A phenylalanine on a loop, next to an isoleucine and just ahead of a helix rich in charged residues, is the most distinctive feature of this site. The target is an ACB domain-containing protein from Mesangiospermae.

Target sequence: MASIDLPPPSNSKKSTDANENETPSLPWEEFEEFAEKAKTLPDTISNEDKLLLYGLYKQATVGPVTTGRPGIFNLKDRYKWDAWKAVEGKSKEEAMADYITKVKQLLEEASASTS

Starting minibinder, 75 residues: QPSPAVERFVQAQEAILRVEMREVGVSEGRIDEVFRAMRERQAAAGDLTEAGYERKLDQLRAGIAALRRFMAYDQ

The two are predicted to dock like this:
Amino acid sequence: MASIDLPPPSNSKKSTDANENETPSLPWEEFEEFAEKAKTLPDTISNEDKLLLYGLYKQATVGPVTTGRPGIFNLKDRYKWDAWKAVEGKSKEEAMADYITKVKQLLEEASASTS
Amino acid sequence: QPSPAVERFVQAQEAILRVEMREVGVSEGRIDEVFRAMRERQAAAGDLTEAGYERKLDQLRAGIAALRRFMAYDQ
């Protein structure tokens, strides 16, 4: 399986999450759940949606992009950077919520439109 | 300006790669930007040989393959 360069979410083993408070309005656990579910999305989701999920994931887990735009021939990393840059204005909390919402939407659409 | 033989070689490769980039979803504007950037870099370096272009075309082929894998296999 070709991999997106995503940092693995902690499976809550390290108590570093204690400070994050795991509040109901911004559930890190729900974000991690839907990041795992996103791996089951079909190949037929649009490239735009794949890139949006990538950007929101990076914004949620890392925060705003701080690196320069990759070179013109590095097509993959340039598209990934652009997707991350496009959501840099969102807080980590907003990015988590938008990510969860988008994965739910895509899962519903995939089950409704297959065959 | 490259020789006519080199120009023909580059145009043929660009035509092939444009089809491949469309297949993975690259917009025509970005495709044009990539080819323009390749030619501008070779002109600035003074390397208008087939070998010079071949190196850049190989870099682009690797970039297309990486993008296709990301778009097709990583979700």

That phenylalanine is target F73. Binder helix 2 lies against it and I72, while helix 3 runs from F73 past target L75, K76, Y79 and K80 to N47, K50 and L51. All structures and binding outcomes here are computed predictions, not measurements. Each mutant is made from, and compared with, the incumbent, meaning the best design so far.

## Mutant 1: R30M

Under the R30M variant, interaction with the target is predicted to be disfavoured. Binder R30, on helix 2, rests against target Y79 and forms a salt bridge with D82, despite the nearby positive charges of R69 and R78. Methionine keeps only the Y79 contact, suggesting that the bridge is worth more than relief from repulsion.

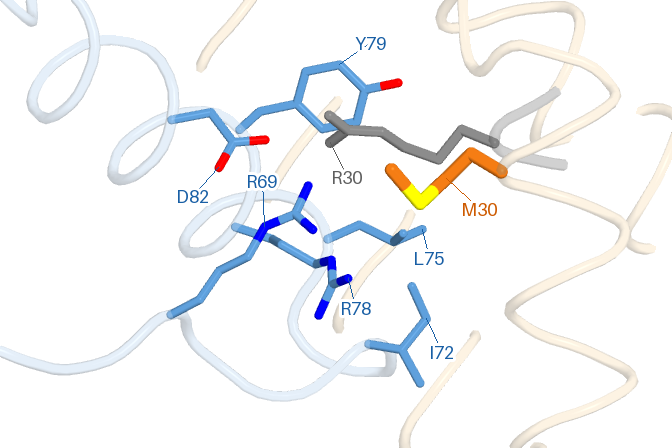
R30M, with the old side chain gray, the new one orange, and target residues including R69, R78, Y79 and D82 blue. Dashes in these pictures mark polar contacts in a single prediction; only those that persist from model to model count as bonds in the text.

## Mutant 2: E33I, V34A, L67H

The predicted effect of E33I, V34A and L67H on binding is strongly negative. In the incumbent, E33 pairs with target R78, V34 touches I72 and F73, and L67 sits against L75, K76 and Y79. The mutant cannot be placed reliably, so its contacts are unknown. Losing a charge pair and weakening hydrophobic packing could both contribute.

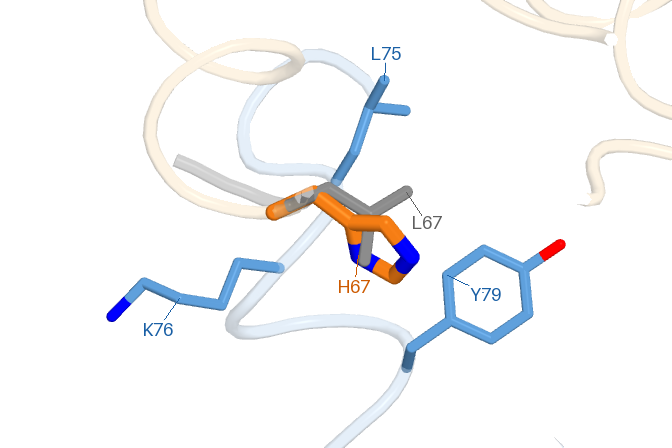
L67H laid onto the earlier pose, beside target L75, K76 and Y79.

## Mutant 3: G63N, F70M

If G63N and F70M are introduced, the computed verdict for binding is impairment. On helix 3, N63 gains a hydrogen bond to the backbone of target F73, while M70 keeps the phenylalanine's contacts with K76 and K80 but loses L51. Nearby contacts also rearrange, and neither replacement can be blamed alone.

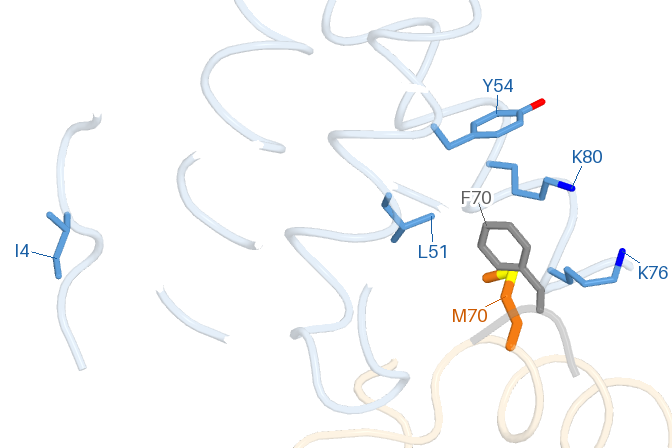
F70M with target L51, Y54, K76 and K80.

## Mutant 4: M38Y

With M38Y, the modelled interaction is disfavoured. Either side chain reaches target F73 from helix 2, but with tyrosine present, binder V34 loses its own F73 contact. The rigid ring may disturb packing around the loop, at a cost that a new hydrogen bond from binder R30 to target Y79 does not repay.

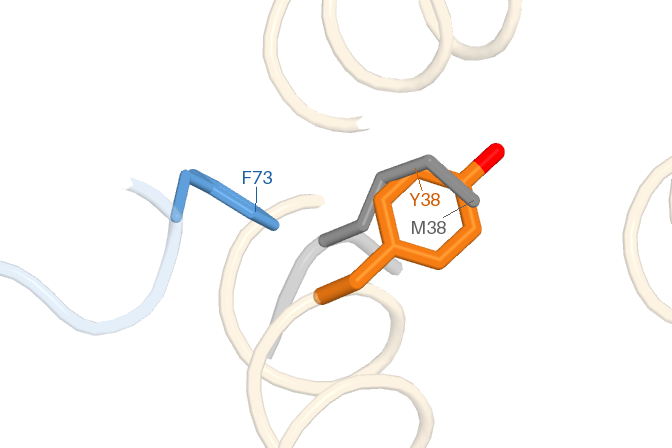
M38Y beside target F73.

## Mutant 5: M71Y

The effect of M71Y on predicted binding is positive, and this mutant becomes the incumbent. Late in helix 3, both residues lie against target N47 and L51 and make a backbone hydrogen bond with K50. Binder V24 actually loses its hydrogen bond to target N47, so the contacts do not explain the gain. Perhaps the ring covers the same patch more fully.

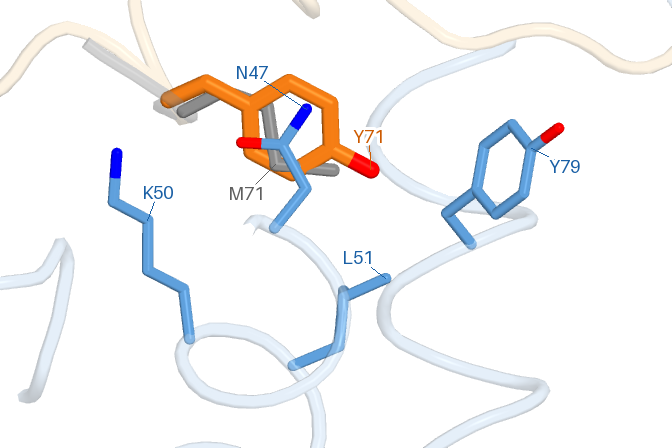
M71Y with target N47, K50, L51 and Y79.

## Mutant 6: R30M

If R30M is introduced on the new background, the prediction is again impairment. Methionine stays against target Y79 but cannot pair with D82. Elsewhere, binder F70 picks up target Y54 and binder L67 lets go of L75. The lost salt bridge, shared with mutant 1, is the likelier cause.

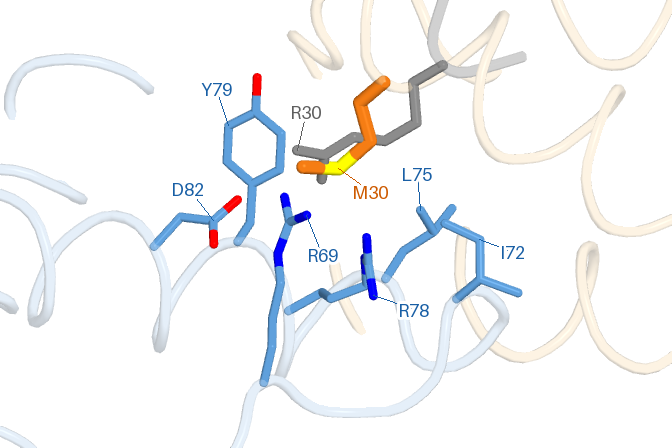
R30M among target R69, R78, Y79 and D82.

## Mutant 7: F70M, D74M

Under F70M with D74M, interaction is predicted to be favoured, and both are carried forward. Binder D74, just past helix 3, has no persistent partner, whereas M74 reaches target K50, L51 and Y54. Binder M70 again keeps target K76 and K80 while giving up L51. The new nonpolar contacts at 74 plausibly drive the gain, although that replacement is never tested alone.

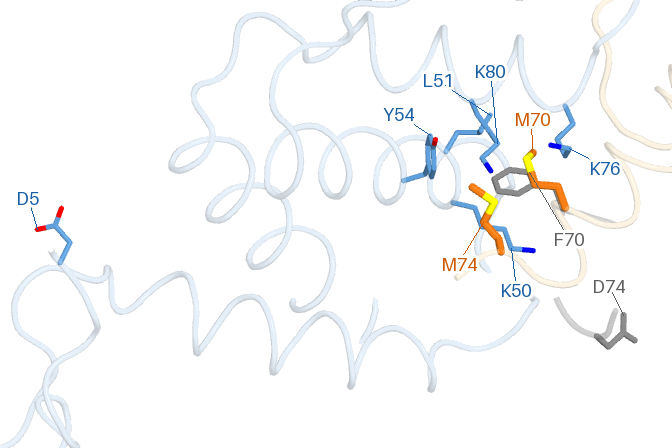
F70M and D74M with target K50, L51, Y54, K76 and K80.

## Mutant 8: Y73S

The computed effect of Y73S on binding is neutral, so the incumbent stays. Neither tyrosine nor serine at this helix 3 position engages the target consistently, which probably explains the tolerance. Binder M74 loses touch with target L51 at no evident cost.

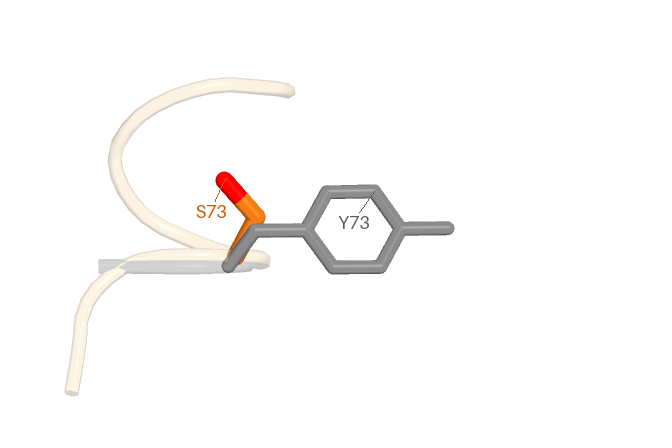
Y73S, with no target residue near enough to draw.

## Mutant 9: G25Y

If G25Y is introduced, the expected result is severe impairment of binding. Binder G25, in the loop between helices 1 and 2, only grazes target Y79. Tyrosine reaches N47 instead, while binder L60 gains target L75 and binder M74 loses Y54. These exchanges hardly account for so large a drop. The turn may need a backbone shape that glycine adopts more easily.

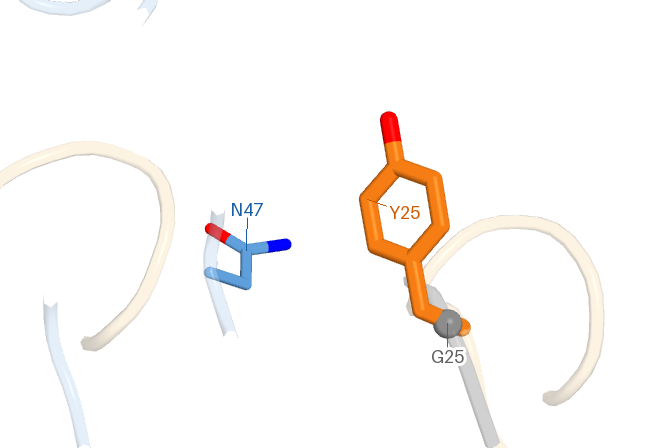
G25Y beside target N47.

## Mutant 10: R30M, Q59E

With R30M and Q59E together, the modelled interaction is disfavoured. Binder M30 now touches target I72 and L75 as well as Y79, but the D82 bridge is gone. On helix 3, Q59 lies against target F73, and glutamate does not hold that contact, perhaps because its charge prefers water. Either loss could matter.

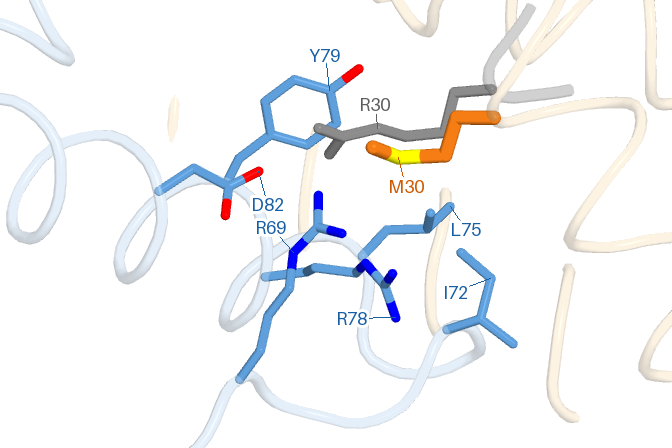
R30M with target I72, L75, Y79 and D82.

## Mutant 11: M70G

The predicted effect of M70G on binding is negative. Binder M70 lies along target K76 and K80, whose long hydrocarbon stems suit a nonpolar neighbour. Glycine offers only a backbone hydrogen bond to K76. Binder A37 and L60 gain contacts around the target loop, but these apparently cannot offset the missing side chain and a possibly less stable helix.

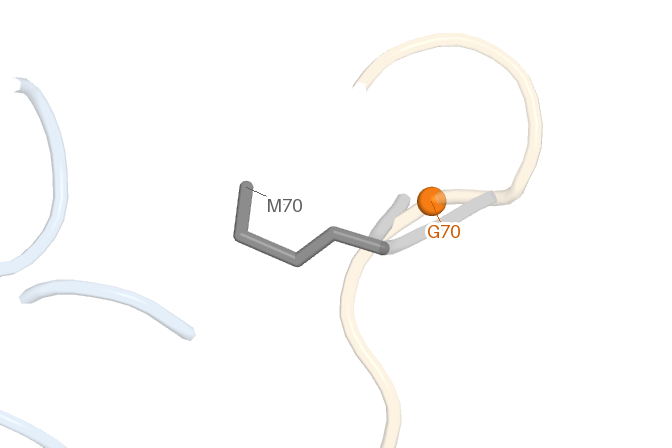
M70G, with the old binder laid onto the new pose and no target residue near enough to draw.

## Mutant 12: R30Y, G63Y

If R30Y and G63Y are introduced, the computed verdict is severe impairment of binding. No trustworthy bound arrangement emerges. Tyrosine cannot reproduce the salt bridge from binder R30 to target D82, and a ring at 63, where glycine just brushes target F73 and L75, may be too bulky. The two effects cannot be separated.

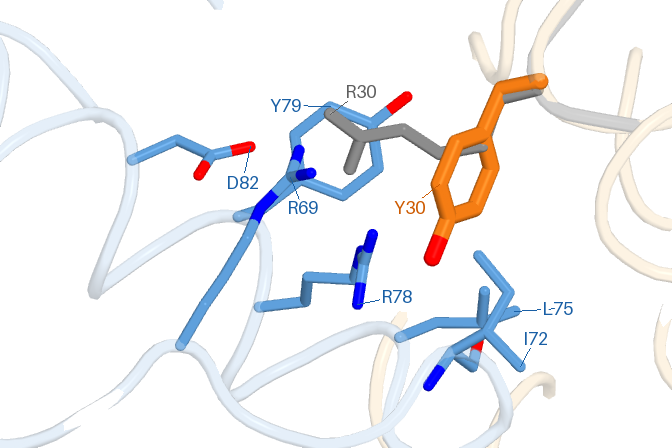
R30Y laid onto the earlier pose, among target R69, R78, Y79 and D82.

## Mutant 13: V26M, R41Q, L60I

Under V26M, R41Q and L60I, interaction is predicted to be favoured, and all three enter the incumbent. In the binder loop, V26 by now only skims target Y79, whereas the longer methionine settles against L75 and Y79. Binder Q41 keeps the arginine's contact with target F73, and I60 trades a marginal approach to L75 for contact with F73. Binder A37 also regains target I72. Fuller hydrophobic coverage is a reasonable explanation, with the credit belonging to the set.

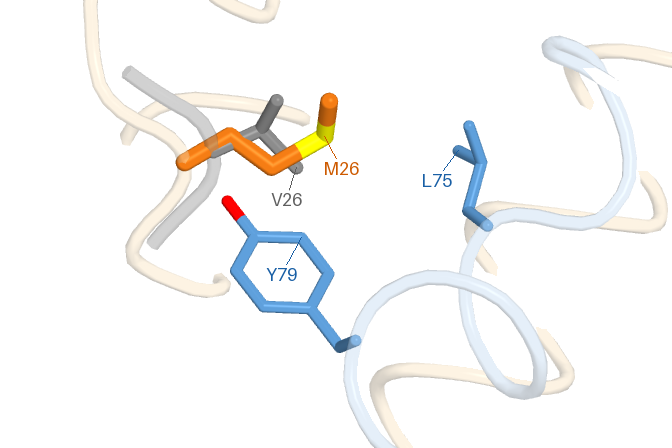
V26M with target L75 and Y79.

## Mutant 14: L67E, Y71A, Q75S

The modelled effect of L67E, Y71A and Q75S on binding is strongly negative. In the incumbent, L67 meets target Y79, Y71 covers N47 and L51, and the terminal Q75 touches D43. The mutant's placement is too uncertain to read contacts from. Putting a charge at a hydrophobic position while removing a ring probably undermines this end of helix 3.

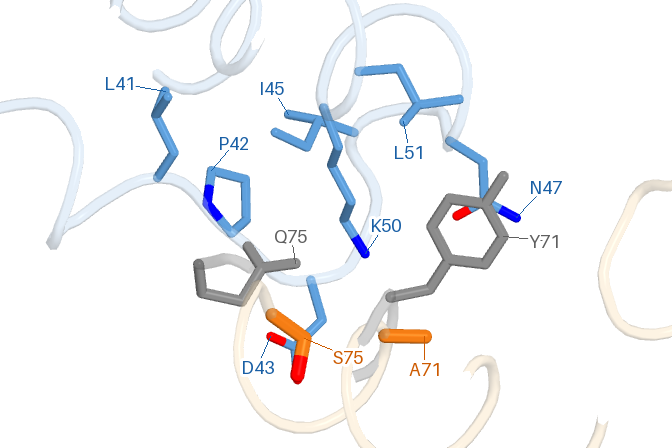
Q75S and Y71A laid onto the earlier pose, near target D43, N47, K50 and L51.

## Mutant 15: Q41W, Y71Q

If Q41W and Y71Q are introduced, the prediction is essentially no change in binding, and the incumbent stays. Binder W41 still meets target F73, but Q71 gives up the tyrosine's contacts and only brushes D43 and K50. The binder shifts, with its A37 reaching target F73 and its L67 engaging N47 and K76, while V34 loses F73 and M70 loses K80. The gains and losses seem to cancel.

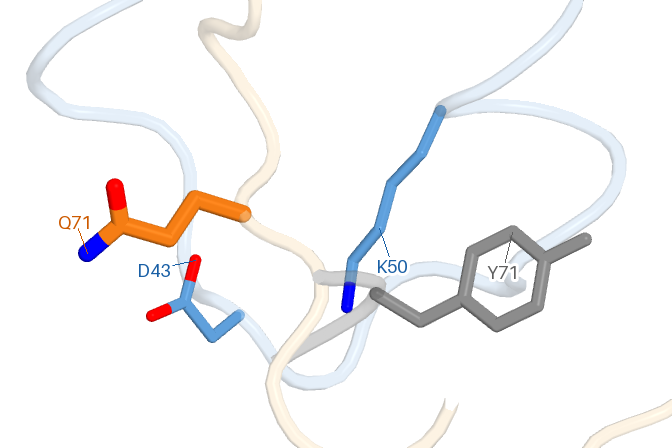
Y71Q near target D43 and K50, with the old binder laid onto the new pose.

## Mutant 16: V34I, K56Y, Y71Q

With V34I, K56Y and Y71Q, the computed interaction is strongly disfavoured. Binder V34 and K56 both border target F73 in the incumbent, and Y71 covers N47 and L51. The mutant has no dependable docked structure. Since Y71Q is tolerated in mutant 15, crowding around F73 is a suspect, though W41 may have compensated there.

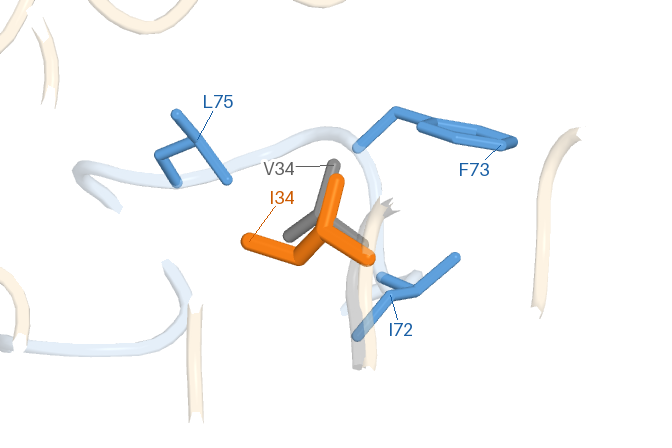
V34I laid onto the earlier pose, beside target I72, F73 and L75.

## The resulting design

The best design overall is mutant 13, which carries V26M, R41Q, L60I, F70M, M71Y and D74M. It is predicted to bind far better than the start, and its interface is modelled with confidence.

Final sequence: QPSPAVERFVQAQEAILRVEMREVGMSEGRIDEVFRAMREQQAAAGDLTEAGYERKLDQIRAGIAALRRMYAYMQ

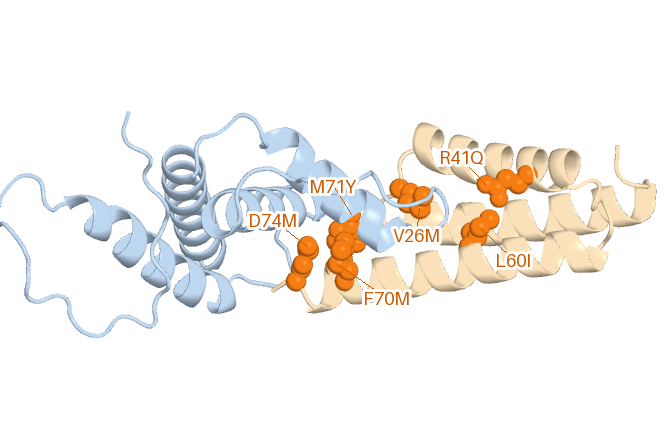
The whole final complex, with the target pale blue, the binder pale orange and side chains that differ from the start as orange spheres.

The predictions favour a close-fitting, largely nonpolar surface around target I72 and F73. Binder V34, A37, M38 and I60 supply it, bordered by E33, Q41, K56 and Q59. Beside this, they favour arginine at binder position 30 to pair with target D82, and hydrophobic side chains at 26 and 67 to cover target Y79, with M26 also reaching L75.

Toward the binder's C terminus, the preferred combination is methionine at 70 along target K76 and K80, tyrosine at 71 over N47 and L51, and methionine at 74 against K50 and Y54. Binder position 73 tolerates serine.

The predictions argue against methionine at binder position 30, tyrosine at 25 or 38, and glycine at 70. More tentatively, because these appear only in combinations, they also discourage resizing V34, enlarging G63 and putting a polar or charged residue at 67.